Binder design against Immunity protein 26

The target is Immunity protein 26 from Flavobacteriaceae.

Target sequence: MTRKKIELGDIFELKIIKGFIYLQCVNIPEDKTQVELIRVYYDIHRTRPSDFTLIQKSSYFYIGFVLQAASNKKIIEKVCNIPIEKDFELPRYFRTKNLSGDGWHIVDAIAWKRQSFKKLNNNQKQLSPWGIWNDTLIKERMNNGWKLENWDI

Starting binder sequence: MKKLEKIIKILKKFVKKEEKELAKELSSNKGLSKEKLENIFDGKQGDVIFRIFSESEYYLKELDDEDDRWDILYEVVSFFNKLTRKAIKKLLK

Here is the predicted structure of the unmutated complex.
Amino acid sequence: MTRKKIELGDIFELKIIKGFIYLQCVNIPEDKTQVELIRVYYDIHRTRPSDFTLIQKSSYFYIGFVLQAASNKKIIEKVCNIPIEKDFELPRYFRTKNLSGDGWHIVDAIAWKRQSFKKLNNNQKQLSPWGIWNDTLIKERMNNGWKLENWDI
Amino acid sequence: MKKLEKIIKILKKFVKKEEKELAKELSSNKGLSKEKLENIFDGKQGDVIFRIFSESEYYLKELDDEDDRWDILYEVVSFFNKLTRKAIKKLLK
């Protein structure tokens, strides 16, 4: 079986109960103990689009995902490559719930520091989740209509 | 092959330890709604996974095959998520 290397901008299709969703590779770490960062596009398509540039019109969130392994296992299918924007900046800050589940941490992924908040302002609510999801968690949450804007306490 | 399986076994033992600690936190909050349990899962998931990767570093850097490294990371994340999602399901019963 020929191994297919993931490249920046690669778009993958993931089948979920409600249809198809699309993922884009936006970071491939040099440190092989780290994982890729992907965009997960919110729009669910009943059929594969004839023009994949339409996927870019959807809003999205970022998450860590072991993309190369998922592709090798044929859990996802590469459908095209759409180059990353020239002005793209890799996200530095992310958000997660605190251990009690009643507040937030904002994570500085470069400094490896956290700051605790009881409530987030609107800008902070645009931050993507801190963590690494697998395919089944992505499917579960996307089938249930999970979005950054409804990810609250 | 035997080296890969040994590494996976070691890391799965570490994952079980991390999941047991998370399950204890979830269980200490009996009668919680699904939303509250999901919030606690989210708060733990990111940090636990990165701790598992940090523990993995010494084992992964000895592997020559990049696909083997990716497979181990995938397996470890999937195993942790499987265990914790099962624990949440049990608590909602």
């Amino acid at each position: 079986m020929t191994r297919k290397k993931i490249e920046l901008g690669d778009i993958f299709e993931l089948k979920i109960i409600k249809g198809f969703i699309y993922l884009q590779c936006v970071n491939i770490p040099e440190d092989k103990t780290q994982v890729e960062l992907i965009r997960v596009y919110y729009d669910i398509h009943r059929t594969r689009p004839s023009d994949f540039t339409l996927i870019q019109k959807s809003s999205y969130f970022y998450i860590g995902f072991v993309l190369q392994a998922a592709s090798n296992k044929k859990i996802i299918e590469k459908v095209c490559n759409i180059p990353i924007e020239k002005d793209f900046e890799l996200p530095r800050y992310f958000r997660t719930k605190n251990l009690s589940g009643d507040g937030w941490h904002i994570v500085d992924a470069i400094a490896w520091k956290r700051q605790s908040f009881k409530k987030l302002n609107n800008n902070q609510k645009q931050l993507s989740p801190w963590g690494i999801w697998n395919d089944t968690l992505i499917k579960e949450r996307m089938n249930n209509g999970w979005k950054l804007e409804n990810w609250d306490i | 092959m035997k080296k890969l399986e040994k590494i996976i076994k070691i890391l799965k033992k570490f994952v079980k330890k991390e999941e047991k600690e998370l399950a204890k936190e979830l269980s200490s909050n009996k009668g919680l709604s699904k939303e509250k349990l999901e919030n606690i899962f989210d708060g733990k998931q990111g940090d636990v996974i990165f701790r598992i990767f940090s523990e993995s570093e010494y084992y992964l850097k000895e592997l020559d095959d990049e696909d083997d490294r990716w497979d181990i990371l995938y397996e470890v994340v999937s195993f942790f998520n499987k265990l914790t999602r099962k624990a949440i399901k049990k608590l909602l019963k």

Every structure and every effect on binding described here is a computed prediction rather than a measurement.

Trial 1. The starting design, our first template, receives Ile40→Thr, Asp47→Glu and Asp67→Asn. Ile40 only grazes the target's loop around Leu99. Asp47 pairs with target Arg114 and hydrogen-bonds to Trp130, while Asp67 pairs with target Arg3 and hydrogen-bonds to Asn72. What these replacements produce is weaker predicted binding, so the template stands. Thr40 remains peripheral, Glu47 keeps its salt bridge but loses Trp130, and Asn67 merely rests against Arg3. The lost polar contacts are the likely cost, though we cannot apportion it.

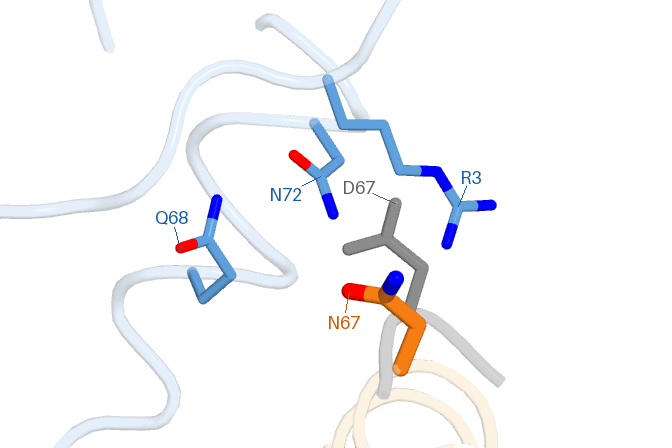
Asp67→Asn beside target Arg3, Gln68 and Asn72, with the old side chain gray, the new one orange and target residues blue. Each close-up shows one of several predicted models, with close polar atoms joined by dashes; a bond that most other predictions lack is treated as absent in the text.

Trial 2. Next come Asn39→Gln, Glu57→Tyr and Leu73→Ala. Asn39 hydrogen-bonds to the target's Lys97 and Gly101 backbone, Glu57 lies on its Thr33, and Leu73 covers its Val35 and Val66. This mutant should bind the target far less avidly than the template, and is dropped. Gln39 touches Lys97 and Trp151 without the hydrogen bonds, Tyr57 stays on Thr33, and Ala73 no longer reaches Val35. Poorer hydrogen bonding and thinner hydrophobic packing could both contribute.

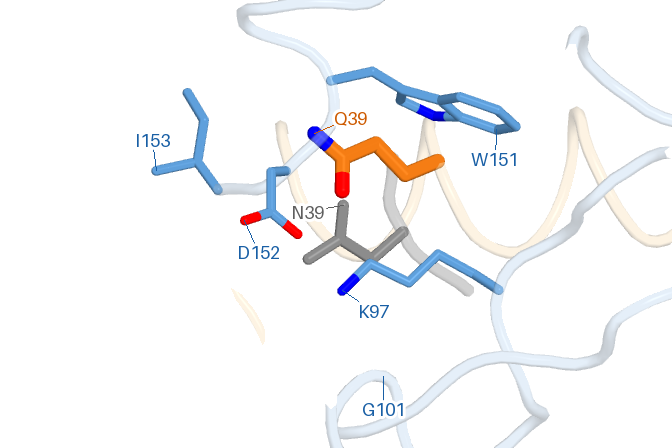
Asn39→Gln with target Lys97, Gly101 and Trp151.

Trial 3. Trp70→Lys replaces an indole in the binder's third helix that lies against target Glu36, Val66, Gln68 and Ala69. With it applied, predicted binding is enhanced, and this becomes the template. Lys70 keeps contact with Val66, forms a salt bridge with Glu36 and hydrogen-bonds to the target's Gln34 backbone. This partly polar site may welcome the charge, or may simply be better off without the bulky ring.

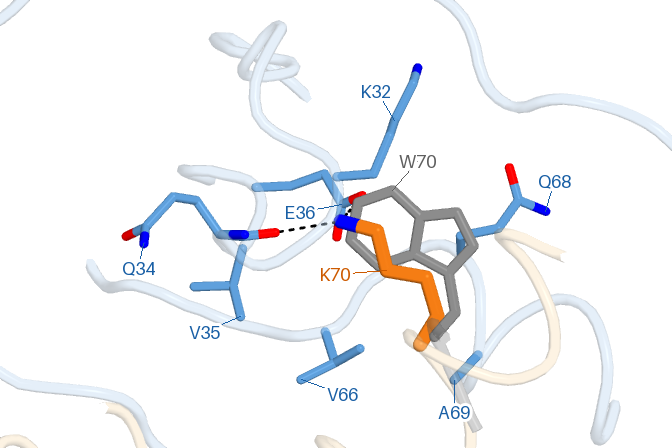
Trp70→Lys among target Gln34, Glu36, Val66, Gln68 and Ala69.

Trial 4. Asp42→Asn neutralizes a second-helix residue that pairs with target Arg141, hydrogen-bonds to Trp151 and, through its backbone, Thr96, and lies against Lys97. The modelled result is weaker binding, and Asp42 stays. Asn42 hardly engages the target, and nearby the binder's Glu38 loses Arg141 while its Asn39 trades Lys97 for Arg141. Since the amide is nearly the same shape, I infer that this basic patch wants the negative charge.

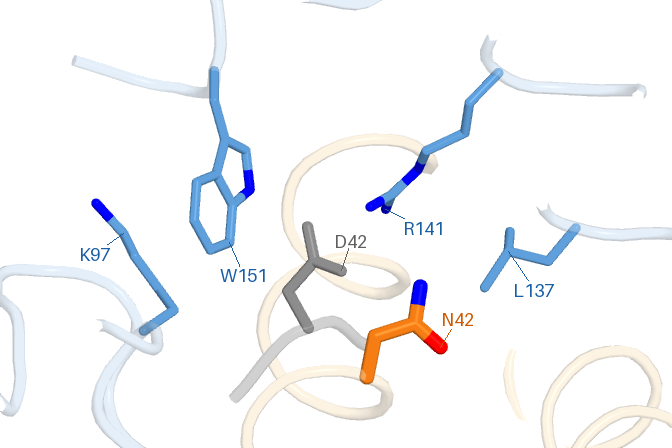
Asp42→Asn near target Lys97, Leu137, Arg141 and Trp151.

Trial 5. Glu66→Gln alters the binder's salt-bridge partner for target Lys5. The mutant is expected to bind less avidly than the template and is set aside. Gln66 settles against target Lys32 instead, and the binder's Glu57 leaves target Thr33. Plain packing probably cannot make up for the lost ion pair.

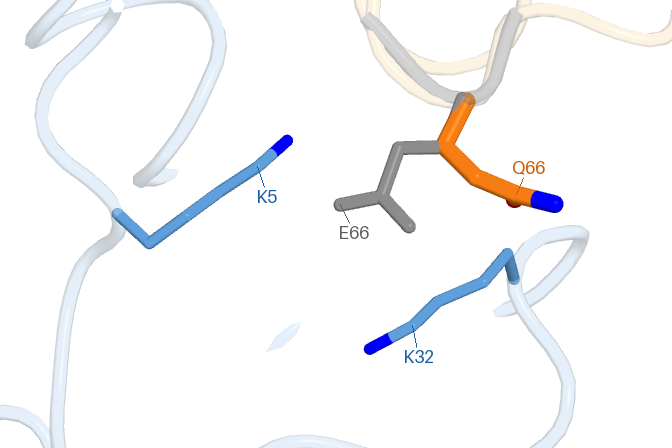
Glu66→Gln with target Lys5 and Lys32.

Trial 6. Here we have Lys36→Gln, Lys70→Gly and Ser78→Asn. In the template, Lys36 only brushes the target's Ser100 loop, Lys70 engages its Gln34, Glu36 and Val66, and Ser78 hydrogen-bonds to its Asn134. With all three applied, binding is presumably maintained, and the template is kept. Gly70 gives up nearly all contact, Asn78 preserves the hydrogen bond, and Gln36 reaches target Ile153, while the binder's Glu25 and Leu26 meet target Leu99. Either these gains compensate, or removing tryptophan mattered more in trial 3 than adding lysine.

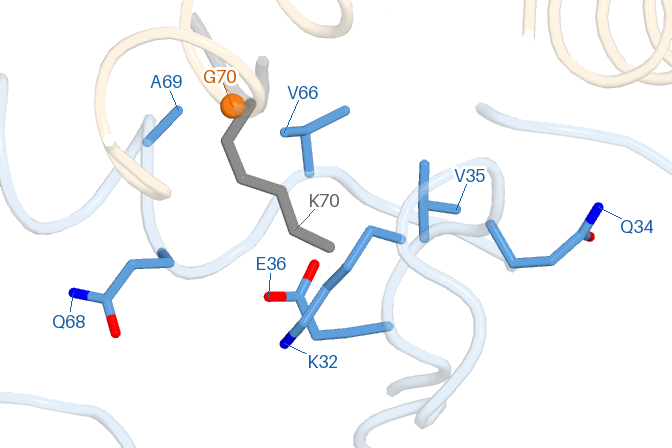
Lys70→Gly facing target Gln34, Glu36, Val66 and Ala69.

Trial 7. Arg69→Pro and Arg85→Tyr both fall in the third helix. Arg69 rests on target Lys32, and Arg85 pairs with target Glu140, close to the like-charged Arg141. What the pair produces in the prediction is much weaker binding, so neither is retained. Pro69 still touches Lys32, but Tyr85 only leans on Glu140, and the binder's Ser78 loses target Asn134. Proline, lacking a backbone NH, may strain the helix, and the missing salt bridge may add to the cost.

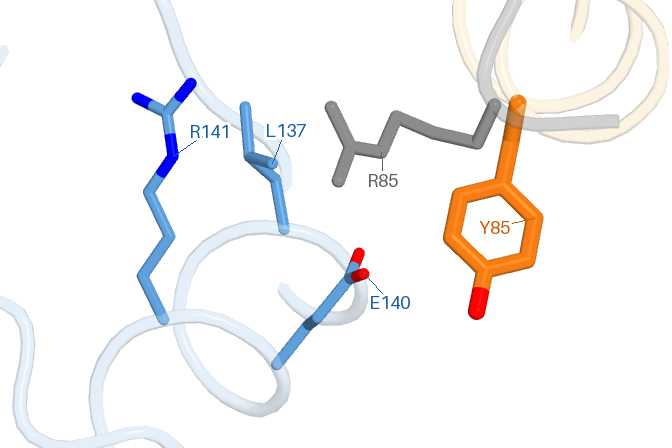
Arg85→Tyr beside target Leu137, Glu140 and Arg141.

Trial 8. Asp71→Asn changes a binder residue in only glancing contact with target Ala69 and Lys73. This mutant should bind about as the template does, and is not adopted. Asn71 gains a hydrogen bond to Lys73, but a bond at the rim of an interface competes with water and may be worth little.

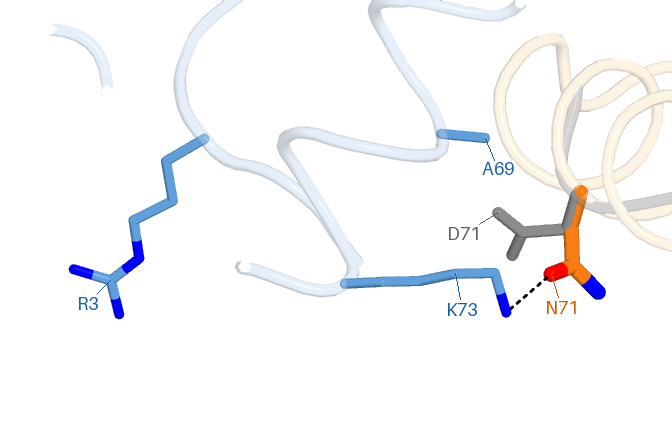
Asp71→Asn near target Arg3, Ala69 and Lys73.

Trial 9. Asn39→Asp, Asp42→Glu and Ser78→Asn are made together. Asn39 contacts target Lys97 and Gly101, Asp42 engages target Thr96, Lys97, Arg141 and Trp151, and Ser78 bonds to target Asn134. With these in place, computed binding is roughly maintained, leaving the template unchanged. Glu42 keeps only Arg141, but Asp39 pairs with Lys97 and Arg141 and takes over the hydrogen bond to Trp151. Asn78 again holds Asn134. The acids seem to redistribute the work, consistent with this patch favoring negative charge.

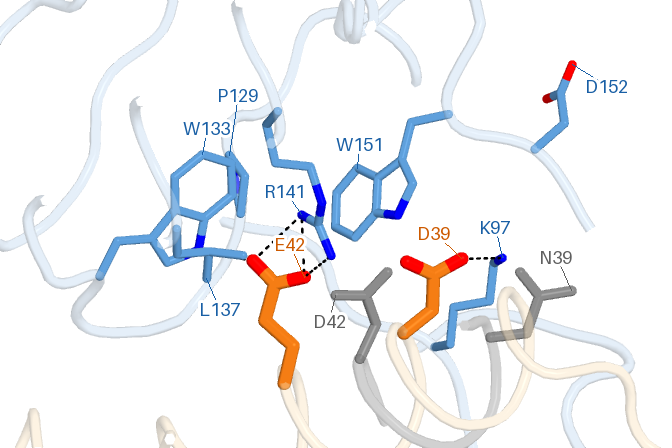
Asn39→Asp and Asp42→Glu with target Lys97, Arg141 and Trp151.

Trial 10. Asn39→Asp now accompanies Phe50→Arg. Asn39 hydrogen-bonds to target Lys97 and lies on Gly101, while the template's Phe50 just skims target Trp112. What they produce is tighter predicted binding, and both enter the template. Asp39 makes a salt bridge with Lys97. Arg50 lies along target Trp112, Trp130 and Ile132 and hydrogen-bonds to the Trp130 backbone, and the binder's Asp47 also gains a bond to Trp130. Arginine's long chain and flat cationic tip suit aromatic surfaces, but neither replacement is tested alone, so the credit is shared.

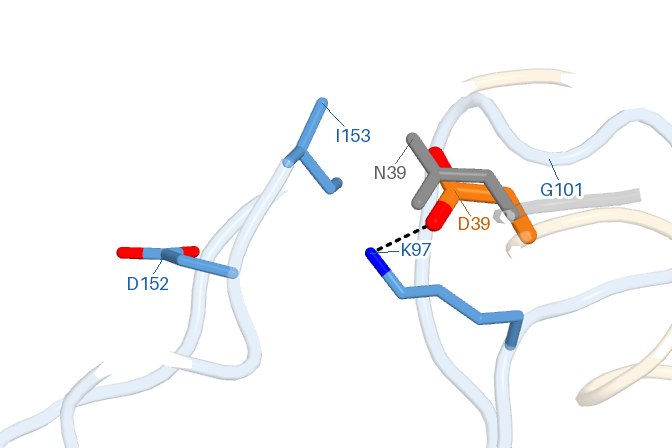
Asn39→Asp beside target Lys97 and Gly101.

Trial 11. Arg69→Trp replaces a binder side chain that rests against target Lys32, like charge beside like. The mutant should bind less avidly than the template, so arginine stays. Trp69 hydrogen-bonds to the Lys32 backbone and lies on target Thr33, which hardly explains the decline. The cost may lie farther off, where the binder's Asp39 loses its salt bridge to target Lys97 and its Phe41 leaves target Leu137.

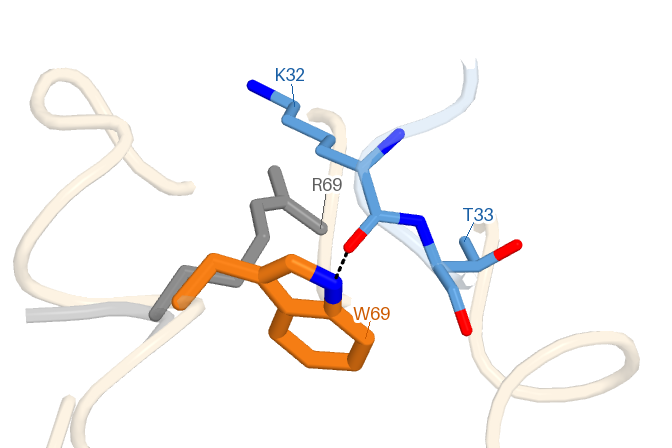
Arg69→Trp against target Lys32 and Thr33.

Trial 12. The replacements are Ile40→Leu, Lys44→Gln and Tyr74→Leu. Ile40 has no consistent partner, Lys44 lies on target Leu99, and Tyr74 sits among target Val66, Ala69, Ala70, Lys73 and Ile75, hydrogen-bonding to Asp135. With these applied, binding is presumably enhanced, and we have a new template. Leu40 reaches target Gly101. Gln44 keeps Leu99 and adds hydrogen bonds to the target backbone at Lys97 and Asn98. Leu74 gives up Ile75 and Asp135 but keeps the rest and adds target Asn134. An amide suits exposed loop backbone, and leucine a largely aliphatic patch, though their contributions cannot be separated.

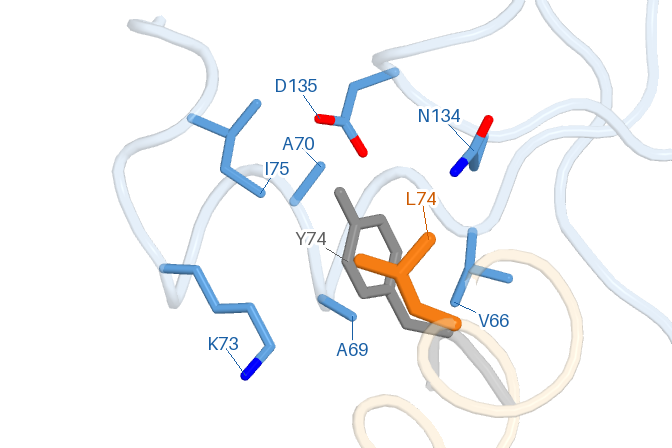
Tyr74→Leu among target Val66, Ala69, Ala70, Lys73, Ile75, Asn134 and Asp135.

Trial 13. We turn to Leu26→Tyr, Gln44→Leu and Leu60→Asp. Leu26 and Gln44 both touch target Leu99, with Gln44 also bonded to the adjoining backbone, and Leu60 rests on target Thr33. The predicted outcome is far weaker binding, and the set is discarded. Tyr26 adds a hydrogen bond to the Leu99 backbone, but Leu44 cannot make glutamine's bonds and Asp60 all but leaves Thr33. The binder's Phe53 also comes off target Val35 and Ile132, so the damage is plausibly spread over both regions.

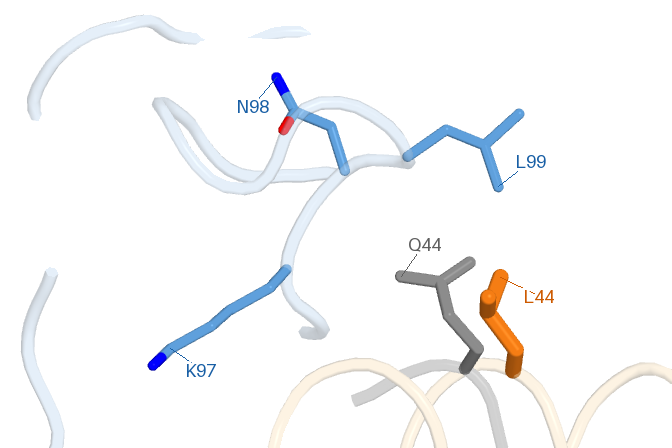
Gln44→Leu along target Lys97, Asn98 and Leu99.

Trial 14. Asn81→Asp puts a charge on a binder residue that hydrogen-bonds to target Asn134. The mutant is expected to bind much as the template does, and Asn81 is kept. Asp81 loses the hydrogen bond and leans on target Leu137, suggesting that the bond is dispensable or the new contact offsets it.

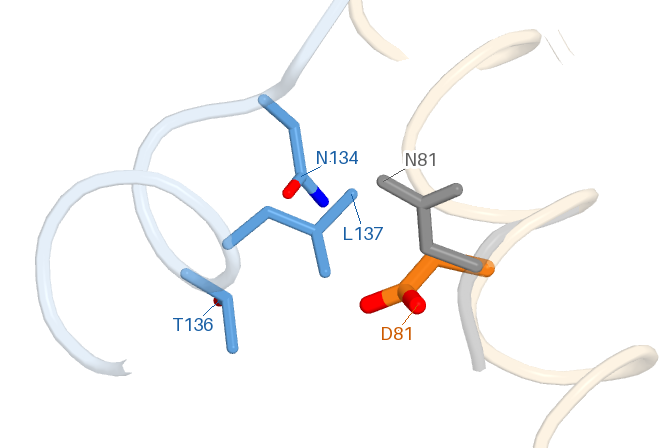
Asn81→Asp near target Asn134, Thr136 and Leu137.

Trial 15. Phe53→Lys replaces a second-helix ring that lies across target Thr33, Val35 and Ile132. With it applied, predicted binding is sharply reduced, and the template stands. Lys53 hydrogen-bonds to target Gln34 but abandons the ring's contacts, and the binder's Glu57 and Arg69 lose target Thr33 and Lys32, respectively. A charged, flexible chain is probably a poor cover for this hydrophobic surface.

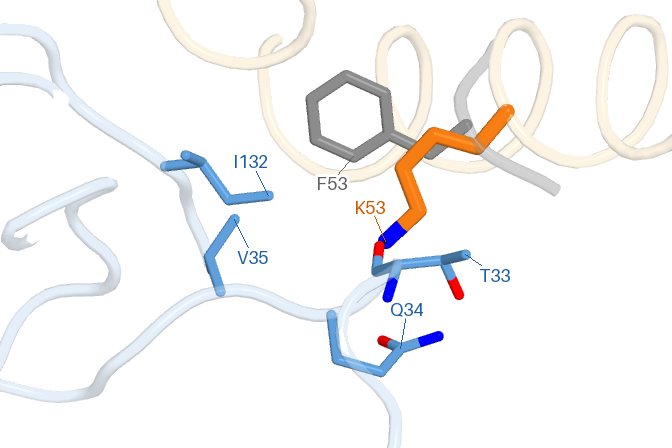
Phe53→Lys with target Thr33, Gln34, Val35 and Ile132.

The best design is the template from trial 12, carrying Asn39→Asp, Ile40→Leu, Lys44→Gln, Phe50→Arg, Trp70→Lys and Tyr74→Leu. It is predicted to bind far better than the starting design, with a confidently modelled interface.

Final binder sequence: MKKLEKIIKILKKFVKKEEKELAKELSSNKGLSKEKLEDLFDGQQGDVIRRIFSESEYYLKELDDEDDRKDILLEVVSFFNKLTRKAIKKLLK

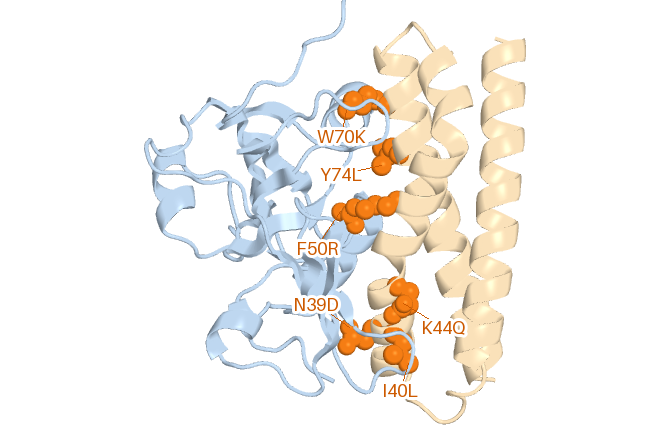
The final complex, with the target pale blue, the binder pale orange and side chains that differ from the start as orange spheres.

The predictions favor a binder whose second and third helices combine hydrophobic cover with well-placed charges. Single replacements give the clearest guidance: keep phenylalanine at binder position 53 over target Val35 and Ile132, an acid at 42 facing target Arg141, and glutamate at 66, although its salt bridge to target Lys5 is not evident in the final model. They also favor lysine over tryptophan at 70, near target Glu36, and arginine over tryptophan at 69. Positions 71 and 81 tolerate either aspartate or asparagine.

Grouped replacements support, less directly, binder Asp39 against target Lys97, Leu40 and Gln44 along the target's Leu99 loop, Arg50 on target Trp130, and leucines at 73 and 74 over target Val66. They also argue for leaving the binder's Asp47, Leu60, Asp67 and Arg85 alone. The things to avoid are neutralizing the acid at 42 or 66, putting charge on the hydrophobic contact at 53, and probably proline in the third helix.